# Shaping a nanobody against a CopC domain

How does a small protein grip a surface that offers oily side chains, histidines and positively charged arginines side by side? Covering the oily groups pays only if the polar groups buried with them find partners to replace water. That was the problem posed by this site, a stretch of strands and neighboring loops on a CopC domain-containing protein from Acidiphilium. Every structure here was modelled, and every gain, loss or tie is a computational estimate, not a measurement.

Target sequence: MRKSLKSASVIAALLAVPVSAMAHAYPAHETPPSGAVLKQLPGEVSITFTETINRHFSGIVVQGPNGKTVSHGINRLARNNPKTLIIHLRRSNRAGRYTVVWHALASDGHRTHGRYSFQVTP

Starting nanobody: QVQLQESGGGLVQAGGSLRLSCAASGSISIFVEIGWYRQAPGKQRELVAVINSEYTWYADSVKGRFTISRDNAKNTVYLQMDSLRPEDTAVYYCNALPLSGGGRSYWGQGTQVTVSS

Predicted complex (target, then binder):
């Protein structure tokens, strides 16, 4: 009687509940990508999320190497993609690390947030 | 550091009303969003309502019954809960997200709402 129950039955049950239940919005694609090294600051940052987001309760803020905010204006959805949020950046020649701070409200009511960075070379 | 304090919870019969308050120890203008979550025993915490400077959002389960509002002069956000149902029974938490792109939000300690049938 000592071996019959350790069996894989429990393990199989765990495999039945995977990723398809995840409804949280996370970055699927970032432009510029996380960890990118660029020669100049782009005019905007965009994030394509894994889920449709509510633009009124989702946002991107970009901070420059000096800690000051370089993003400006309103966060908007890409014209043909309700999963893509876009923010404009002020022009800057400042080299260094730029930090992207984001938050999102998925259409199903889940809120997420995070951060990543890219660099601009001298 | 800003502190959030909820109040206004209690026991109420189904069909009744309660108003919850979330008082901040400083100006609420530093927050881009302030919202209410609830957590029933054995359930995950869920977003109920959220407000920013221009917009409100409500979970489908509370639309038409709950109203979120804010009073900047008192640094307070309210949740008016009408037509309460037993399934609204939960601990209600205030949550605030900083304007400066914080990776952290602020949570209150919660207030219990119990709706008896």
């Amino acid at each position: 009687m000592r071996k019959s129950l350790k069996s894989a039955s429990v393990i199989a049950a765990l495999l039945a509940v995977p990723v398809s239940a995840m409804a949280h919005a996370y970055p699927a694609h970032e432009t510029p990508p996380s960890g990118a090294v660029l020669k100049q600051l782009p005019g905007e940052v965009s994030i394509t999320f894994t889920e449709t987001i509510n633009r009124h309760f989702s946002g991107i803020v970009v901070q420059g190497p000096n800690g000051k905010t370089v993003s400006h204006g309103i966060n908007r959805l890409a014209r043909n993609n309700p999963k893509t949020l876009i923010i404009h950046l002020r022009r800057s020649n400042r080299a260094g690390r730029y930090t992207v701070v984001w938050h999102a409200l998925a259409s199903d009511g889940h809120r997420t947030h995070g951060r990543y960075s890219f660099q601009v070379t001298p | 550091q800003v502190q959030l304090q909820e109040s206004g919870g209690g026991l109420v019969q189904a069909g009744g009303s309660l108003r919850l308050s979330c008082a901040a120890s400083g100006s609420i203008s530093i927050f881009v969003e302030i919202g209410w979550y609830r957590q029933a025993p054995g359930k995950q915490r869920e977003l109920v309502a959220v407000i920013n400077s221009e917009y409100t959002w409500y979970a489908d389960s509370v639309k038409g019954r709950f109203t979120i509002s804010r009073d900047n002069a008192k640094n307070t956000v309210y949740l008016q809960m009408d037509s309460l149902r037993p399934e609204d029974t939960a601990v209600y938490y205030c949550n605030a997200l900083p304007l400066s792109g914080g990776g952290r939000s602020y949570w209150g300690q919660g207030t219990q709402v119990t709706v008896s049938s």

Residues are numbered sequentially along each chain, not by an antibody scheme.

In the starting model, the binder's E33 in CDR1 and V50, N52, Y55 and W57 in CDR2 surrounded the target's F57. The target's R111 formed a salt bridge with the binder's E33, hydrogen-bonded to its Y37 and N95, and lay against its L47. CDR3 reached the target's H103 and H113. Each trial mutated the best design so far, the incumbent, and was judged against it.

## Trial 1: S105->E

With S105->E in CDR3, the modelled interface improved. The serine had made no lasting contact, whereas the glutamate lay against the target's H113 and hydrogen-bonded to it. The longer side chain probably helped by bringing an acceptor within reach of the histidine ring. This variant became the incumbent.

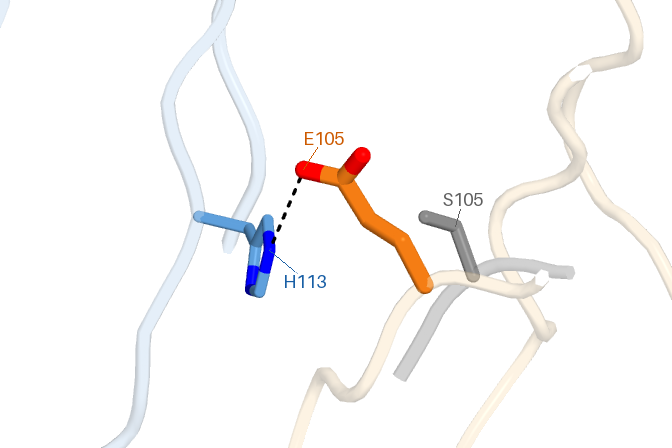
S105->E beside the target's H113, with the old side chain in gray, the new one in orange and target residues in blue. Each close-up shows one of several predicted models, with close polar atoms joined by dashes; the text counts only contacts that most of the models share.

## Trial 2: E33->A + W57->Y

E33->A + W57->Y was computed to be unfavorable. Alanine in CDR1 gave up the salt bridge to the target's R111 and a hydrogen bond to its H103, and only grazed F57. Tyrosine in CDR2 kept the tryptophan's target partners, F57, L105 and G109. The lost carboxylate is the likelier cause, though neither mutation was tested alone.

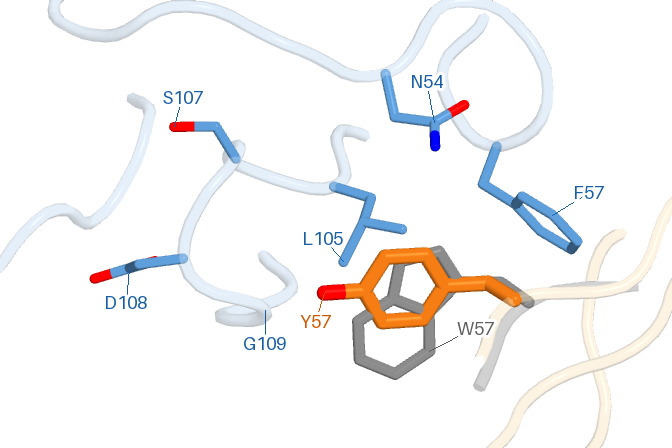
W57->Y near the target's F57, L105 and G109.

## Trial 3: E54->V + S100->R

E54->V + S100->R left the modelled interaction essentially unchanged. Position 54 in CDR2 stayed clear of the target with either residue. In CDR3, S100 had brushed the target's Q63, while arginine hydrogen-bonded to its T69. Such a bond may merely replace one with water. The incumbent stayed.

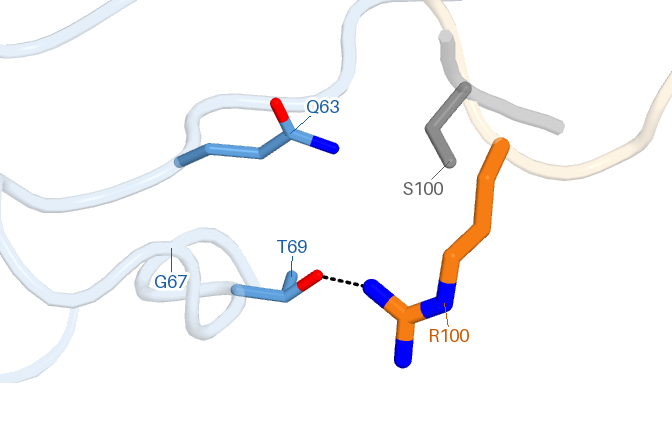
S100->R near the target's Q63 and T69.

## Trial 4: S100->F

S100->F alone was predicted to be harmless, but no help. The ring settled against the target's V61, replacing the serine's glancing contact with Q63. That was a reasonable hydrophobic match, yet it did not displace the incumbent.

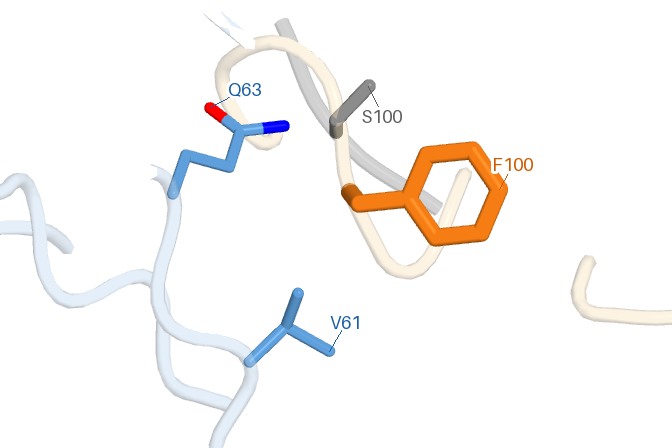
S100->F with the target's V61 and Q63.

## Trial 5: S29->L

The CDR1 mutation S29->L was computed to be neutral. Neither serine nor leucine held a contact with the target, and the mutation was set aside.

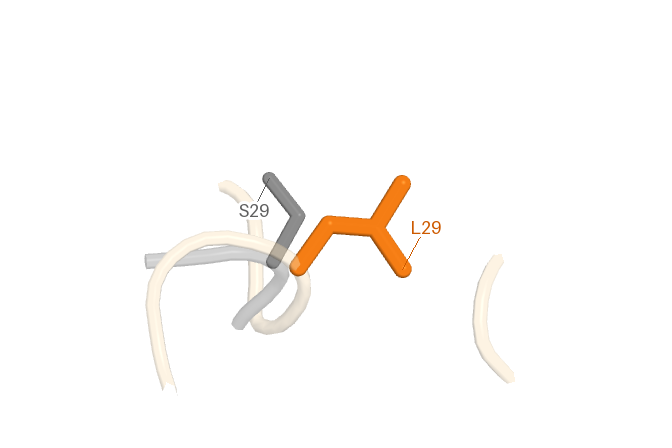
S29->L, with no target residue near enough to draw.

## Trial 6: N52->L + W57->I

N52->L + W57->I was expected to be a far weaker binder, and could not be placed reliably on the target. In CDR2, N52 had hydrogen-bonded to the backbone of the target's H56 and rested against F57, while W57 had covered the target's F57, L105 and G109. Leucine cannot make that bond, and isoleucine lacks the broad ring. Either loss could have contributed.

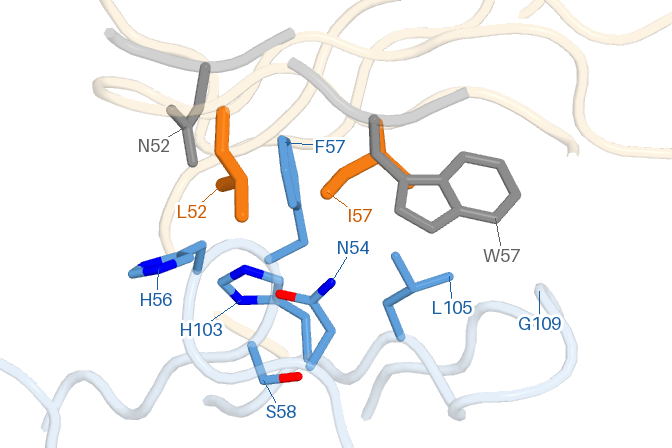
N52->L + W57->I laid onto the earlier pose, near the target's H56, F57, L105 and G109.

## Trial 7: I51->F + N52->H

The modelled interface deteriorated sharply with I51->F + N52->H, again leaving no trustworthy binding position. The binder's I51 had only skimmed the target's F57. Histidine can form hydrogen bonds, but its ring may not fit where the asparagine met the target's H56 backbone. The bulkier F51 could also have disturbed CDR2.

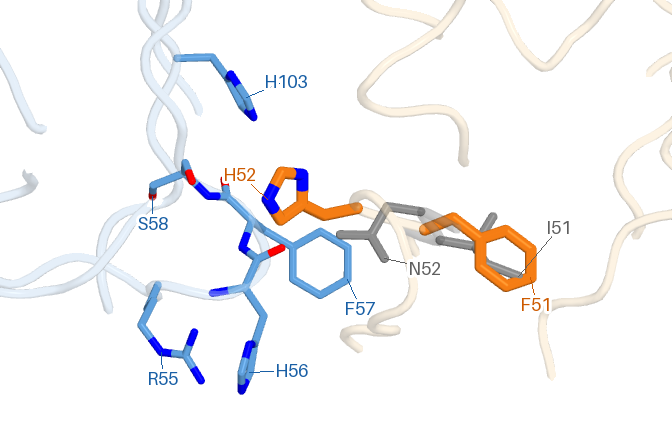
I51->F + N52->H laid onto the earlier pose, near the target's H56 and F57.

## Trial 8: P98->R + S100->F

P98->R + S100->F in CDR3 was predicted to be helpful, and became the incumbent. Position 98 had no stable target contact before or after, while F100 now leaned on the target's Q63. The binder's L99 gained contact with the target's V101 and H103. The binder's E33 traded its hydrogen bond to H103 for close contact, and its G103 backbone and E105 lost their hydrogen bonds to H113.

Since S100->F alone had been neutral, the gain seems to have needed P98->R, by itself or in combination. Removing the rigid proline may have let the loop settle differently.

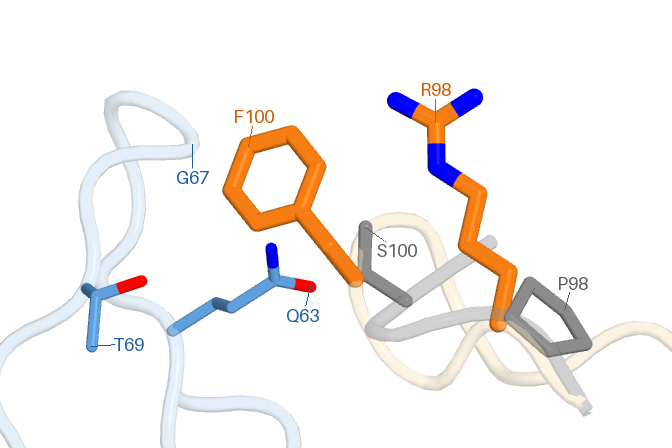
P98->R + S100->F near the target's Q63 and T69.

## Trial 9: L99->W

The modelled interaction got weaker with L99->W. Leucine had fitted against the target's V61, V101 and H103, and tryptophan extended that reach to G59 and I60. Elsewhere, the binder's E33 and E105 regained their hydrogen bonds, but its Y37 lost the bond to the target's R111 and F100 left Q63. The large ring may have covered more surface at the expense of the overall fit.

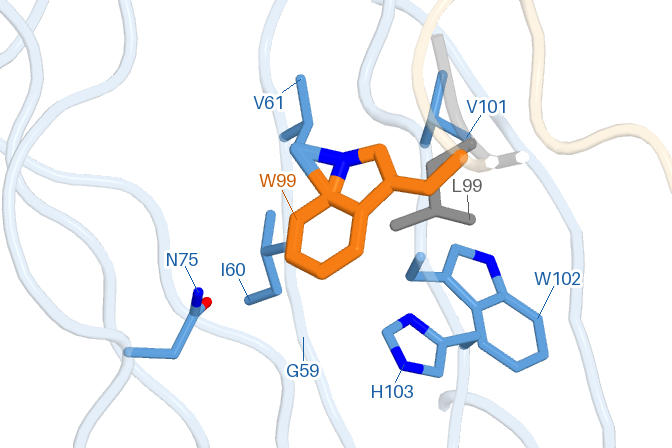
L99->W over the target's G59, I60, V61, V101 and H103.

## Trial 10: S29->L

S29->L, tried on the newer incumbent, again made no appreciable predicted difference. This CDR1 position remained away from the target, and the serine stayed.

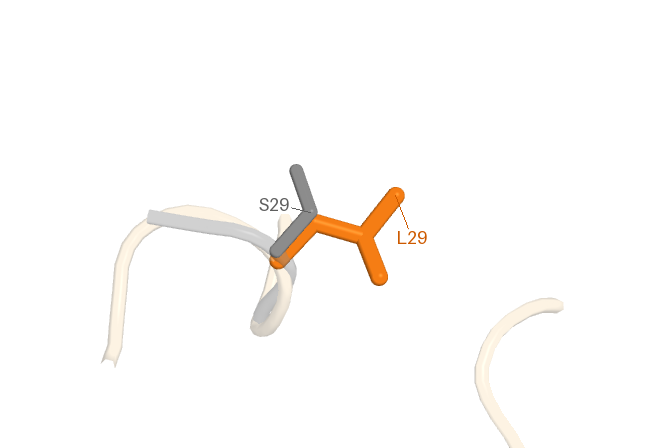
S29->L, with no target residue within drawing distance.

## Trial 11: L99->F + E105->M

L99->F + E105->M was predicted to be harmful. Beyond the leucine's partners, phenylalanine reached the target's G59, I60 and W102. Methionine kept the glutamate's contact with H113 and added R111, but offered that arginine no opposite charge. The binder's L97 lost H113, and its Y37 again lost the hydrogen bond to R111. The resemblance to L99->W suggests crowding at 99, although the methionine may share the blame.

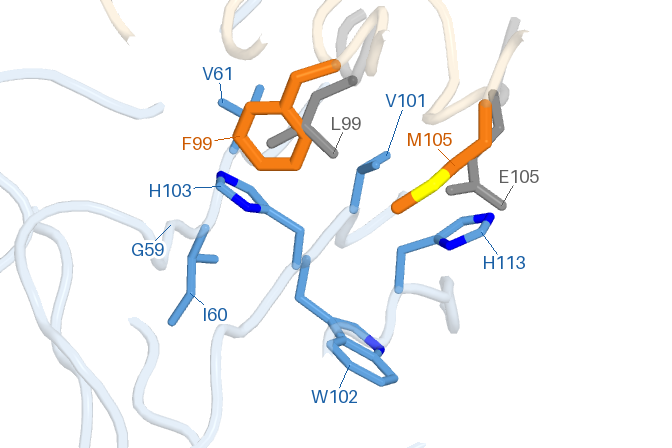
L99->F + E105->M with the target's V61, V101, H103 and H113.

## Trial 12: N52->M

N52->M on its own was computed to be strongly unfavorable, and no credible complex emerged. Methionine could not supply the asparagine's hydrogen bond to the target's H56 backbone. Here the damage belonged to position 52 alone. Together with the leucine and histidine variants, it suggests that this spot beside the target's F57 needs both the compact shape and the polarity of an amide.

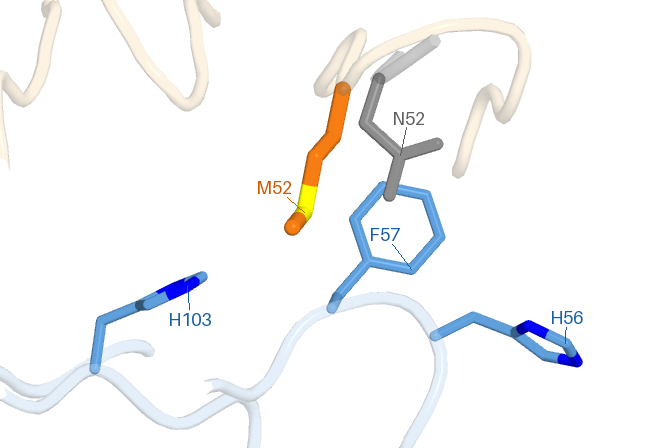
N52->M near the target's H56, F57 and H103.

## Trial 13: V50->E + G101->E

With V50->E + G101->E, the modelled interface deteriorated. E50 in CDR2 kept the valine's contact with the target's F57 and formed a salt bridge with R111, as did the binder's E105. However, the binder's E33 lost its own bridge, and L47 lost contact with that arginine. In CDR3, E101 gave up the glycine's backbone hydrogen bond to the target's Q63. The acids may have competed for R111, but the two mutations' effects cannot be separated.

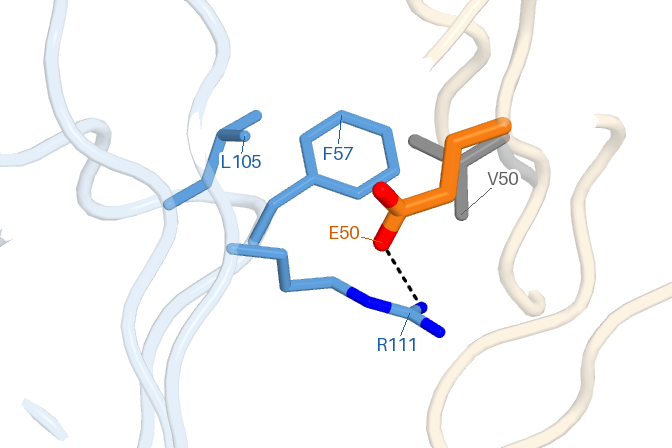
V50->E beside the target's F57, L105 and R111.

## Trial 14: L99->P

L99->P was computed to be neutral, although the binder shifted on the target. Proline kept the target's H103 but let go of V61 and V101. The binder's L97 moved from H103 and H113 to R111, while F100 picked up G59 and I60. These new contacts perhaps offset the losses. The incumbent kept its leucine.

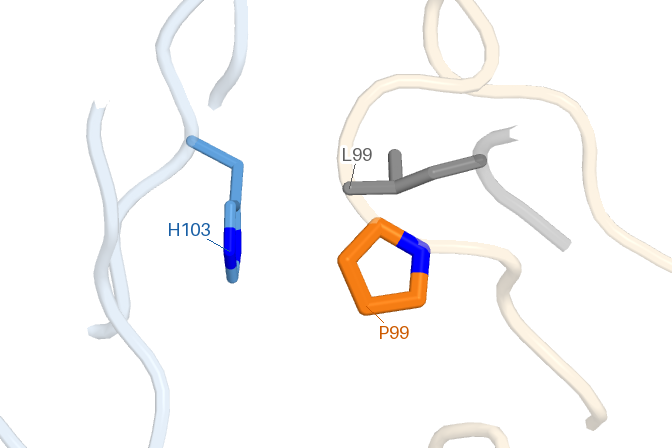
L99->P near the target's H103, with the old binder laid onto the new pose.

## Trial 15: F100->K + E105->S

F100->K + E105->S was expected to bind about as well as the incumbent, and was not kept. Lysine only skimmed the target's V61, Q63 and T69, and serine retained a faint contact with H113. The glutamate may have mattered less now that its hydrogen bond to H113 was already gone.

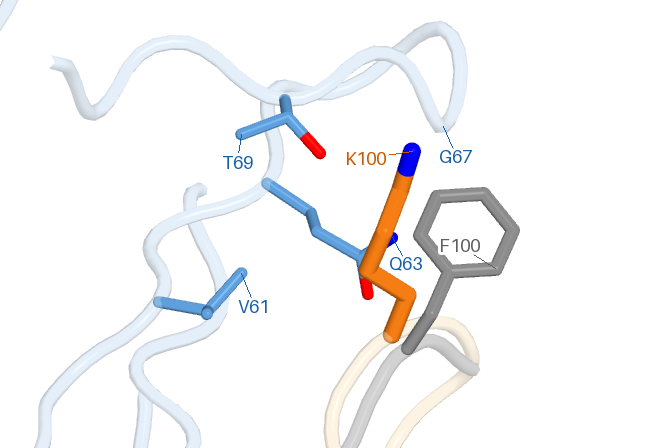
F100->K near the target's V61, Q63 and T69.

## Trial 16: F100->S

Reverting with F100->S was predicted to be harmless. Contact with the target's Q63 faded, while the binder's E105 recovered its hydrogen bond to H113. The ring thus looked dispensable, pointing to P98->R as the main source of the gain in trial 8. The incumbent was unchanged.

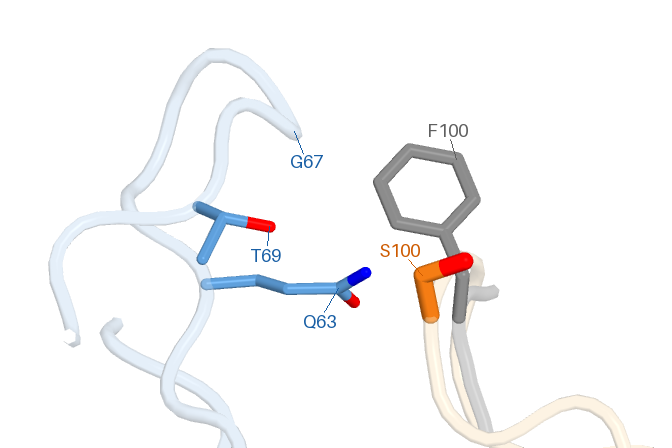
F100->S near the target's Q63 and T69.

## Trial 17: T56->W + G101->Y

T56->W + G101->Y was expected to be a weaker binder. In CDR2, tryptophan grazed the target's F57 just as threonine had. In CDR3, tyrosine preserved the backbone hydrogen bond to Q63, while the binder's F100 moved from Q63 to V61. These contacts do not explain the decline, though losing glycine's flexibility may have strained the loop.

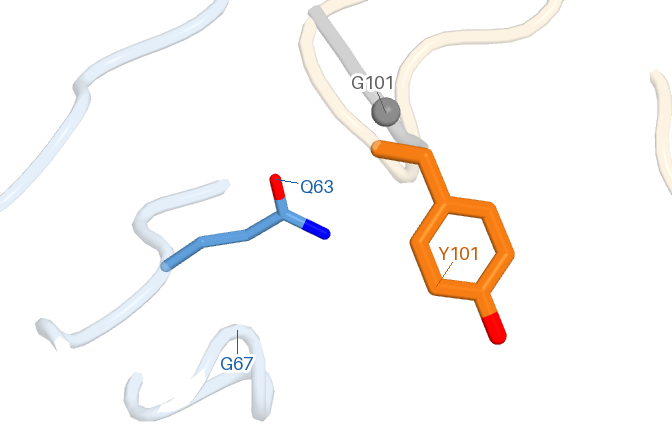
G101->Y near the target's Q63 and G67.

## Trial 18: V50->W + N95->D

The modelled interaction got weaker with V50->W + N95->D. Tryptophan kept the valine's contact with the target's F57 and also pressed against R111. Aspartate turned the CDR3 asparagine's hydrogen bond to R111 into a salt bridge, and the binder's E105 formed one too. As in trial 13, E33 lost its bridge, suggesting that new charge pairs were poor substitutes for the original arrangement. Bulk at 50 could also have been responsible.

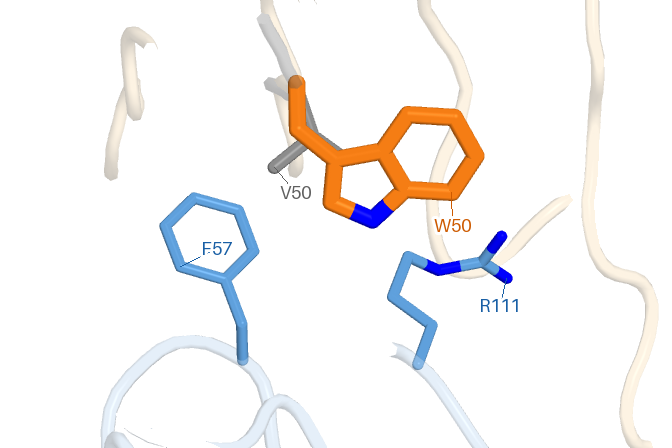
V50->W beside the target's F57 and R111.

## Trial 19: S29->L + F100->I

S29->L + F100->I was computed to be favorable, and became the incumbent. L29 still made no lasting target contact, and I100 exchanged the ring's contact with the target's Q63 for light brushes against V61, Q63 and T69. S29->L alone had been neutral, which implicates the isoleucine or the pairing. The contacts offer no clear explanation, although a branched side chain might steady the loop.

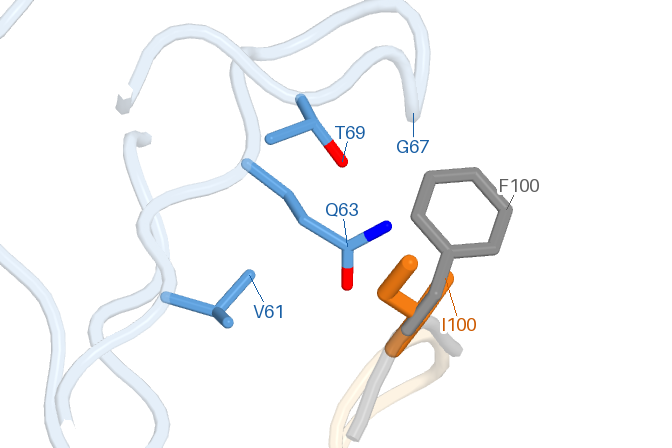
F100->I near the target's V61, Q63 and T69.

## What this target wants from a binder

The best design overall came from trial 19 and carried S29->L + P98->R + F100->I + S105->E relative to the design sequence at each step, position 100 having begun as serine. It was expected to be a far stronger binder than the start, and its interface was modelled with confidence.

Final nanobody: QVQLQESGGGLVQAGGSLRLSCAASGSILIFVEIGWYRQAPGKQRELVAVINSEYTWYADSVKGRFTISRDNAKNTVYLQMDSLRPEDTAVYYCNALRLIGGGREYWGQGTQVTVSS

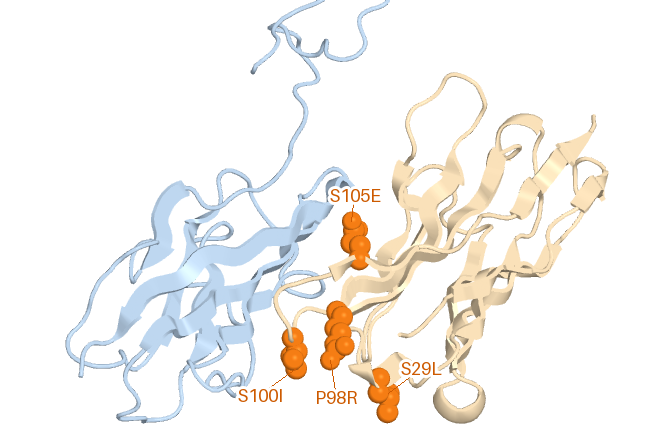
The final complex, with the target in pale blue, the binder in pale orange and side chains that differ from the start as orange spheres.

The predictions favored keeping the original core. Around the target's F57, that meant asparagine at binder position 52 to bond with the H56 backbone, a compact valine at 50 and aromatic rings at 55 and 57. At the target's R111, it meant the E33 salt bridge, supported by neutral hydrogen bonds from Y37 and N95 and by the hydrophobic L47.

The gains all involved CDR3. The favored loop had leucines at 97 and 99 over the target's H103 and its neighbors, glycine at 101 by Q63 and glutamate at 105 by H113. Arginine replaced proline at 98, and position 100 tolerated many side chains, with isoleucine in the best design.

Above all, the predictions argued against replacing N52. They also disfavored aromatic rings at 99, and variants that removed E33, replaced G101 or crowded more acids around the target's R111, though these last changes were only tested in pairs. Extra contacts did not make up, in these models, for disturbing the existing fit.